Researcher: A proline in a loop just past a glutamate-bearing helix marks this site on ArsD, the arsenical resistance operon repressor from Eubacterium.

The target is: MKHKNQITIFAPIGAVKETPEALQIAVTIHALKGAGVNIRLVNFTDSPQDYSENIAVEEVLLRDGPDVFPLTIVDGEVFQKKEYPHYGELLAWSAGVPQVL

The starting minibinder is: SKAIDALYYWFLRRRIRRKLGPEPRNPEARRALARLNRAYERYMASGSPRDRARFLRAHDETVAVIARN

Predicted structure:
Amino acid sequence: MKHKNQITIFAPIGAVKETPEALQIAVTIHALKGAGVNIRLVNFTDSPQDYSENIAVEEVLLRDGPDVFPLTIVDGEVFQKKEYPHYGELLAWSAGVPQVL
Amino acid sequence: SKAIDALYYWFLRRRIRRKLGPEPRNPEARRALARLNRAYERYMASGSPRDRARFLRAHDETVAVIARN
Repeated sequence: MKHKNQITIFAPIGAVKETPEALQIAVTIHALKGAGVNIRLVNFTDSPQDYSENIAVEEVLLRDGPDVFPLTIVDGEVFQKKEYPHYGELLAWSAGVPQVL
Repeated sequence: SKAIDALYYWFLRRRIRRKLGPEPRNPEARRALARLNRAYERYMASGSPRDRARFLRAHDETVAVIARN
């Protein structure tokens, strides 16, 4: 049986690892994977199919416009737009605790 | 970025194809799509903020026209 919720974070297209936010999320994801969380960070250059084939990505883009990245999707539902989530948020969402903000 | 905007454009075109088929029957929808495609191509060629704004407006107009169906 898999862990509860699958988390996918979609990086902004063209993002590089130069910003403090990008470096922090990479560290955060490494720690969460070590804790057994079902989480991944994708980028468009490596996996354009992850963006184009995700119905939640399509819906939020068509609803809100293109300026929604970084985008966090938990089991097909959008949980965060325009900002990378923090460790505590991701850990809570992996366990099924809703975002209260 | 032009790549995110290209994805945005492709999603609209795909949504329209899925809902209305490869060519919309409605002449207003066909004209809106033609304007959108021209604005998209101009933006992809220039990359300018002005052309991006025109593309985004054409995108919104096309959505509105399709919604009138």

Modeller: Every structure and outcome here is a computer's prediction, not an experimental finding. Changes are always in the binder, and the residues they touch are the target's. The best design so far is our template.

Researcher: Take tryptophan in place of Ser1, which grazes Ile13, and phenylalanine in place of Tyr8, which rests on Leu61, Gly65 and Pro66. Where does that stand?

Modeller: Far behind the starting design in predicted binding. No reliable pose emerges, so the added bulk and the lost hydroxyl are both suspects.

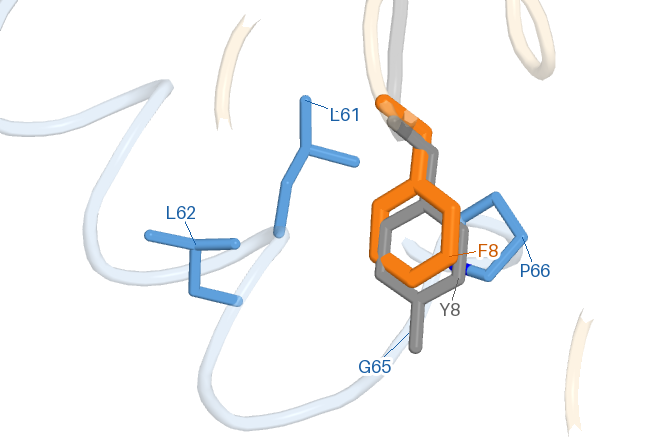
Phenylalanine in place of Tyr8 near Leu61 and Pro66, with the old side chain gray, the new orange and target residues blue. The close-ups each come from a single predicted structure, whose polar contacts are dashed; some don't hold up in repeat predictions, and the text doesn't count them.

Researcher: Now valine in place of Ile4, threonine of Asp5, tryptophan of Leu7 and lysine of Leu56. Ile4 touches Ile13, Pro66 and Phe69; Leu7 touches Tyr51, Ser52 and Leu61; Leu56 meets Pro66, which Asp5 grazes.

Modeller: The modelled grip weakens sharply, and placement becomes uncertain. Resizing or charging these greasy side chains may spoil their fit.

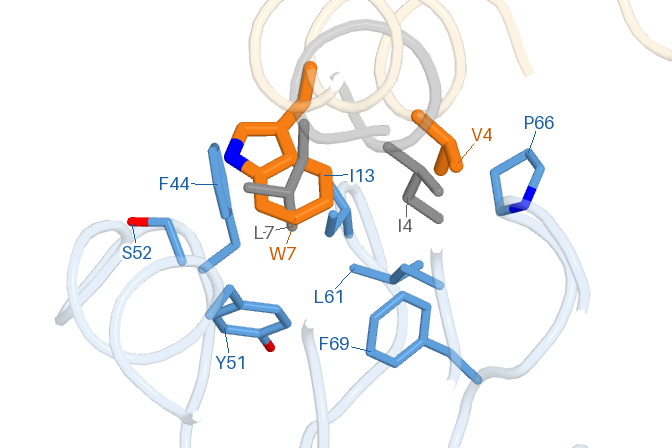
Tryptophan in place of Leu7 and valine of Ile4, near Ile13, Tyr51 and Leu61.

Researcher: What about leucine in place of Arg15, which pairs with Glu58 and Glu59 and leans on Leu62, plus methionine in place of Leu56, beside Pro66?

Modeller: Predicted affinity falls steeply, with no dependable pose. Leucine cannot form salt bridges, a plausible cause.

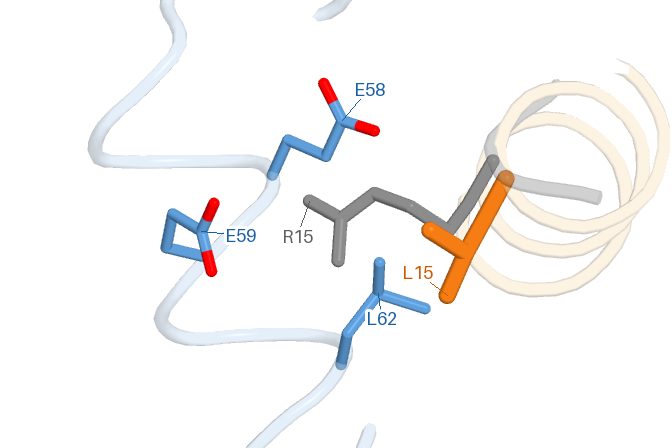
Leucine in place of Arg15, overlaid on the template's pose near Glu58, Glu59 and Leu62.

Researcher: And methionine in place of both Tyr8, on the Pro66 loop, and the glutamate-pairing Arg15?

Modeller: Far behind the template, with no settled pose predicted. Methionine offers neither a flat ring nor a charge, and either loss could matter.

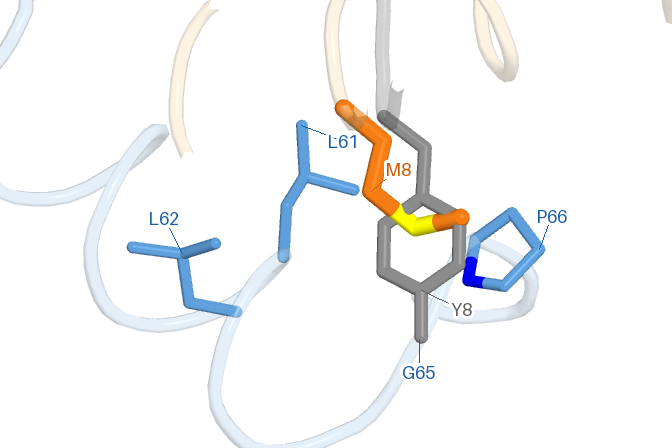
Methionine in place of Tyr8, near Leu61, Gly65 and Pro66.

Researcher: Arg14 and Arg18 pair with Glu58, and Arg14 hydrogen-bonds to Ser52's backbone. Suppose methionine in place of Arg14 and glutamate of Arg18?

Modeller: A much weaker computed grip, and no trustworthy pose. The acidic target helix probably repels a glutamate offered where positive charges were.

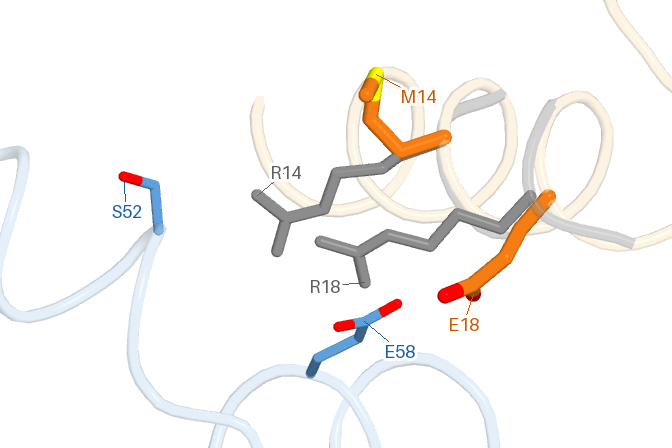
Methionine in place of Arg14 and glutamate of Arg18, overlaid on the template's pose near Ser52 and Glu58.

Researcher: How about aspartate in place of Ser1, at the edge of Ile13, and arginine in place of Ile4, among Ile13, Pro66 and Phe69?

Modeller: Expected affinity decreases. Asp1 skims Ile13 and Gly14. Arg4 gains a salt bridge to Asp67 but leaves Phe69, and binder Ala3 loses Ile13. The bridge may not repay that packing.

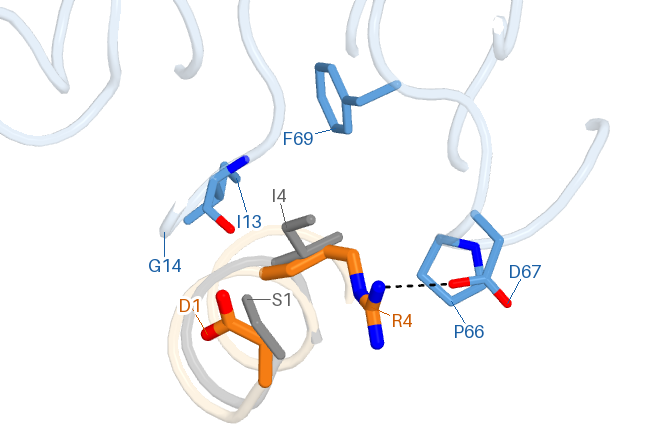
Arginine in place of Ile4 and aspartate of Ser1, near Ile13, Asp67 and Phe69.

Researcher: Serine in place of Arg15 and histidine of Arg18, both partners of Glu58?

Modeller: Predicted to trail the template. Ser15 only brushes Leu62 and His18 has no lasting contact, though binder Ile4 picks up Tyr51. The missing salt bridges likely account for it.

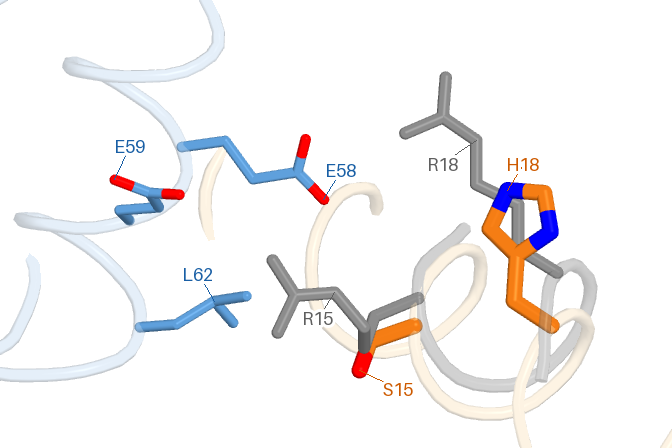
Serine in place of Arg15 and histidine of Arg18, near Glu58, Glu59 and Leu62.

Researcher: Consider phenylalanine in place of Tyr8, on Leu61, Gly65 and Pro66, with arginine in place of Val63, which has no regular partner.

Modeller: The modelled grip strengthens, making this the template. Phe8 keeps the ring's contacts, and the binder's Arg63 hydrogen-bonds to Leu62's backbone. Either could help. Since Phe8 is tolerated here, Trp1 looks the likelier problem earlier.

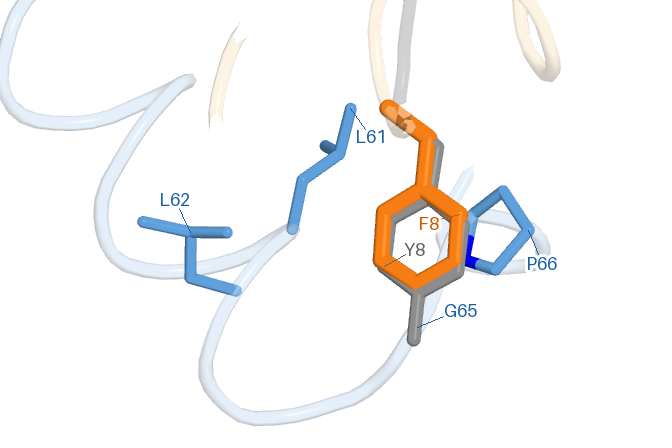
Phenylalanine in place of Tyr8, near Leu61, Leu62, Gly65 and Pro66.

Researcher: Next, glutamine in place of that Phe8, and tyrosine in place of Phe11, which lies against Ser52, Val57, Glu58, Leu61 and Leu62.

Modeller: Computed affinity drops heavily, and the pose is unresolved. Polar groups may be costly to bury against those leucines.

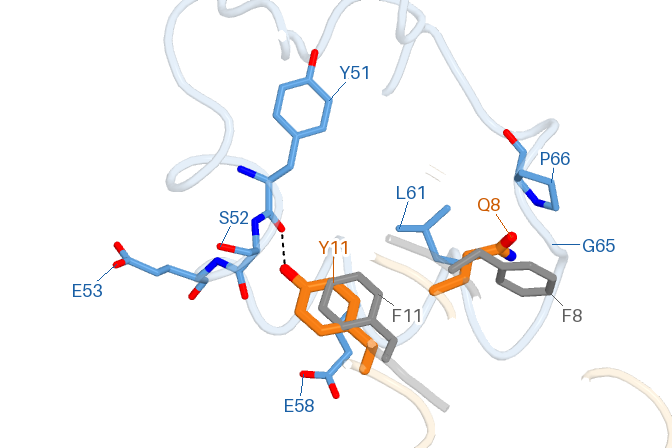
Tyrosine in place of Phe11 and glutamine of Phe8, near Glu58, Leu61 and Pro66.

Researcher: Then isoleucine in place of Ala3, lysine of Phe11, glutamate of Arg14 and tyrosine of Arg15? Ala3 touches Ile13, and the others all meet Glu58.

Modeller: Behind the template in the prediction. The binder sits differently: Ile3 meets Phe44, Tyr51, Ser52, Glu58 and Leu61, while the other changed residues disengage. The original pose probably lacks its anchors.

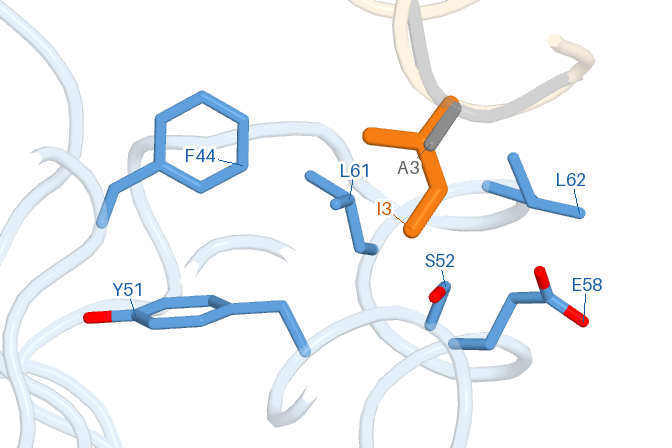
Isoleucine in place of Ala3 near Phe44, Tyr51 and Leu61, with the old binder overlaid on the new pose.

Researcher: What of glycine in place of Ala3, asparagine of Leu7, methionine of Phe8 and phenylalanine of Arg52? They touch Ile13, Tyr51, Pro66 and Asp67 respectively.

Modeller: The expected grip is far weaker, without a credible pose. Lost packing, a lost salt bridge and helix-loosening glycine could all contribute.

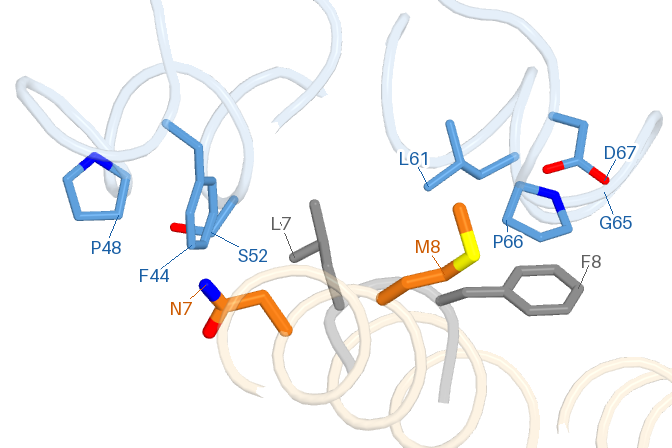
Methionine in place of Phe8 and asparagine of Leu7, overlaid on the template's pose near Ser52, Leu61 and Pro66.

Researcher: Tyrosine in place of Trp10, which skims Ser52, and asparagine in place of Arg15, partner to Glu58 and Glu59?

Modeller: Predicted affinity decreases. Tyr10 holds no contact, and Asn15 keeps Leu62 but neither glutamate, again suggesting that the charge matters.

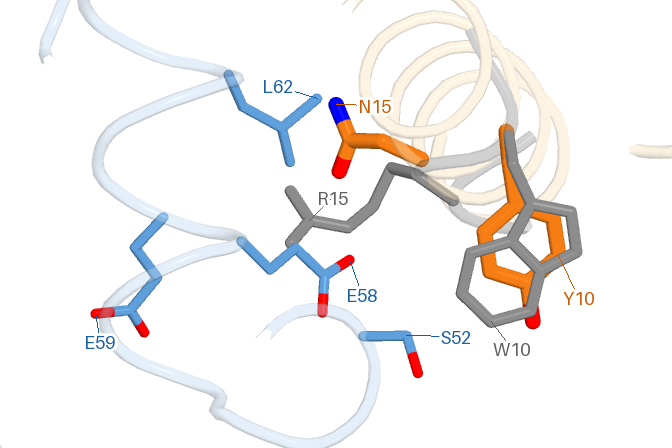
Asparagine in place of Arg15 and tyrosine of Trp10, near Ser52, Glu58 and Glu59.

Researcher: In the binder's third helix, Arg52 pairs with Asp67 and Leu56 covers Pro66. What about histidine in place of Arg52 and phenylalanine of Leu56?

Modeller: Modelled far behind, with placement in doubt. Histidine is shorter and mostly neutral, and phenylalanine may crowd the proline.

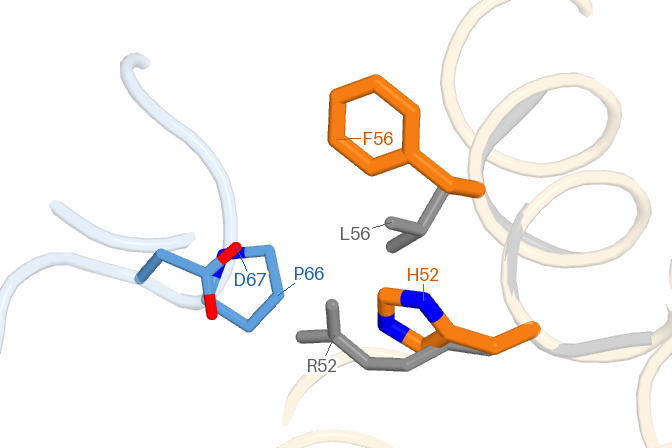
Histidine in place of Arg52 and phenylalanine of Leu56, overlaid on the template's pose near Pro66 and Asp67.

Researcher: Take glutamine in place of Arg13 and Asn69, glutamate of Arg25, and alanine of His59. Only His59 touches the target, glancing off Leu62.

Modeller: The predicted grip strengthens, and this becomes the template. None of the new residues stays in touch with the target, so contacts don't explain the gain.

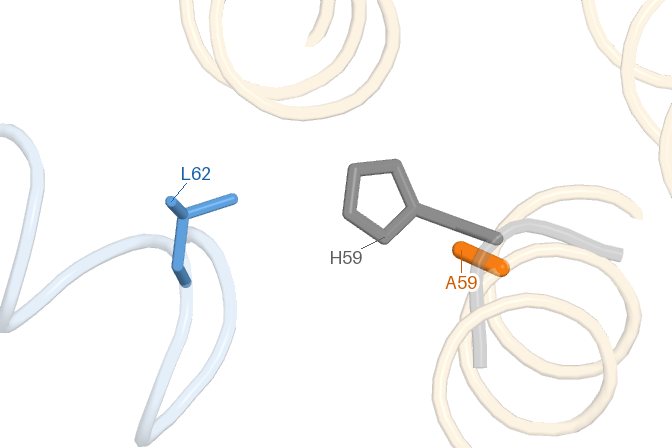
Alanine in place of His59, near Leu62.

Researcher: Asparagine in place of Phe11, on the leucine patch, and tyrosine in place of Arg15, facing the glutamates?

Modeller: Computed affinity decreases greatly. Asn11 retains only Glu58, and Tyr15 only Leu62. Losing nonpolar packing and salt bridges together is the likely reason.

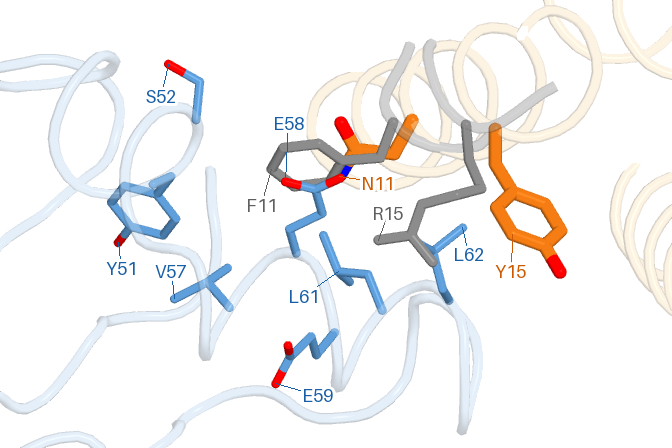
Asparagine in place of Phe11 and tyrosine of Arg15, near Glu58, Leu61 and Leu62.

Researcher: Histidine in place of Ile4, now touching Ile13, Tyr51 and Phe69, and leucine in place of Phe11, spanning Ser52 to Leu62?

Modeller: Predicted ahead, so it is the new template. His4 contacts Pro12, Ile13 and Phe69 and hydrogen-bonds to Ile13's backbone. Leu11 keeps Glu58 and Leu61. Binder Leu7 trades Ser52 for Ile13, Phe8 gains Leu62, and Asp5 nears the like-charged Asp67. The new bond or the repacking could be responsible.

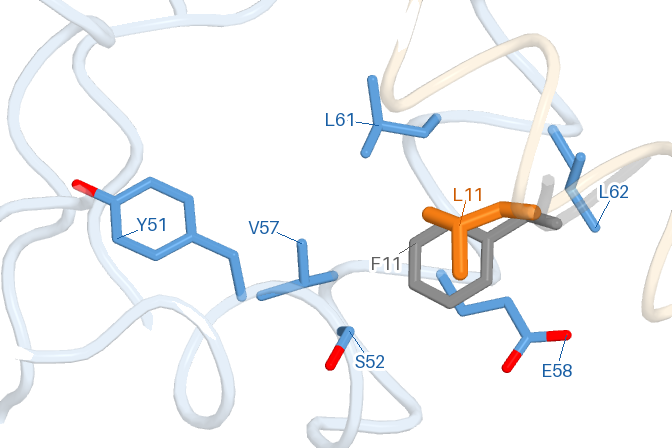
Leucine in place of Phe11, near Glu58, Leu61 and Leu62.

Researcher: And phenylalanine in place of Leu11, on Glu58 and Leu61, with leucine in place of Arg14, which now holds Ser52, Glu53 and Glu58?

Modeller: The modelled grip weakens. Phe11 regains its broad contact and binder Arg18 pairs with Glu58, but Leu14 disengages and binder Arg63 stops leaning on Leu62. Losing Arg14 seems a likely cost, though it isn't isolated.

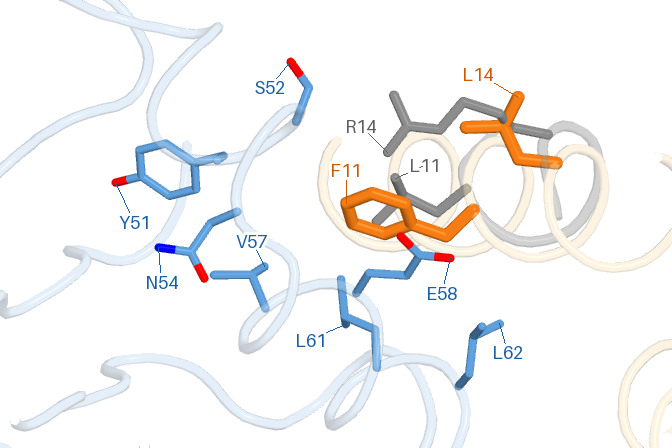
Phenylalanine in place of Leu11 and leucine of Arg14, near Ser52, Glu58 and Leu61.

Researcher: Threonine in place of Ala3, against Ile13, and glutamine in place of Asp5, near Asp67?

Modeller: Expected affinity drops sharply. Thr3 keeps Ile13, while Gln5 sheds the charge conflict and meets Pro66, so the contacts offer no explanation.

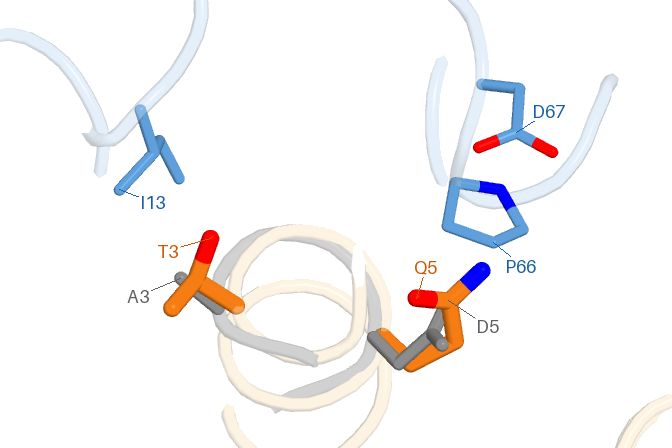
Glutamine in place of Asp5 and threonine of Ala3, near Ile13, Pro66 and Asp67.

Researcher: Which design comes out best?

Modeller: The template with His4 and Leu11, also carrying Phe8, Gln13, Glu25, Ala59, Arg63 and Gln69. It is predicted to bind far better than the start, in a confidently placed pose.

Its sequence is: SKAHDALFYWLLQRRIRRKLGPEPENPEARRALARLNRAYERYMASGSPRDRARFLRAADETRAVIARQ

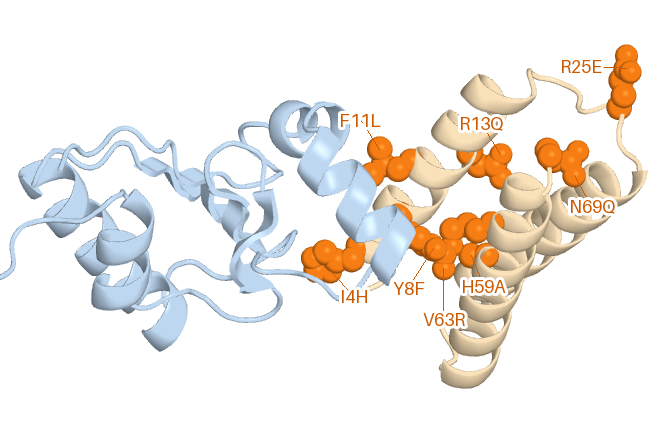
The final complex, with the target pale blue, the binder pale orange and side chains differing from the start as orange spheres.

Researcher: What does this target want from a binder?

Modeller: The predictions favor a nonpolar helix face bordered by arginines, although changes always came in groups, so single positions remain inferences. Binder Leu7, an aromatic ring at 8, and leucine or phenylalanine at 11 cover the target's patch around Leu61, while Leu56 rests on Pro66. Small Ala3 and hydrogen-bonding His4 suit the Ile13 loop. Arg14 and Arg15 meet the target's glutamates, Arg52 meets Asp67, and Arg63 reaches Leu62's backbone.

They disfavor replacing Arg14, Arg15 or Arg52, and putting polar side chains at 7, 8 or 11. Even relieving an apparent charge conflict is no guarantee of a predicted gain.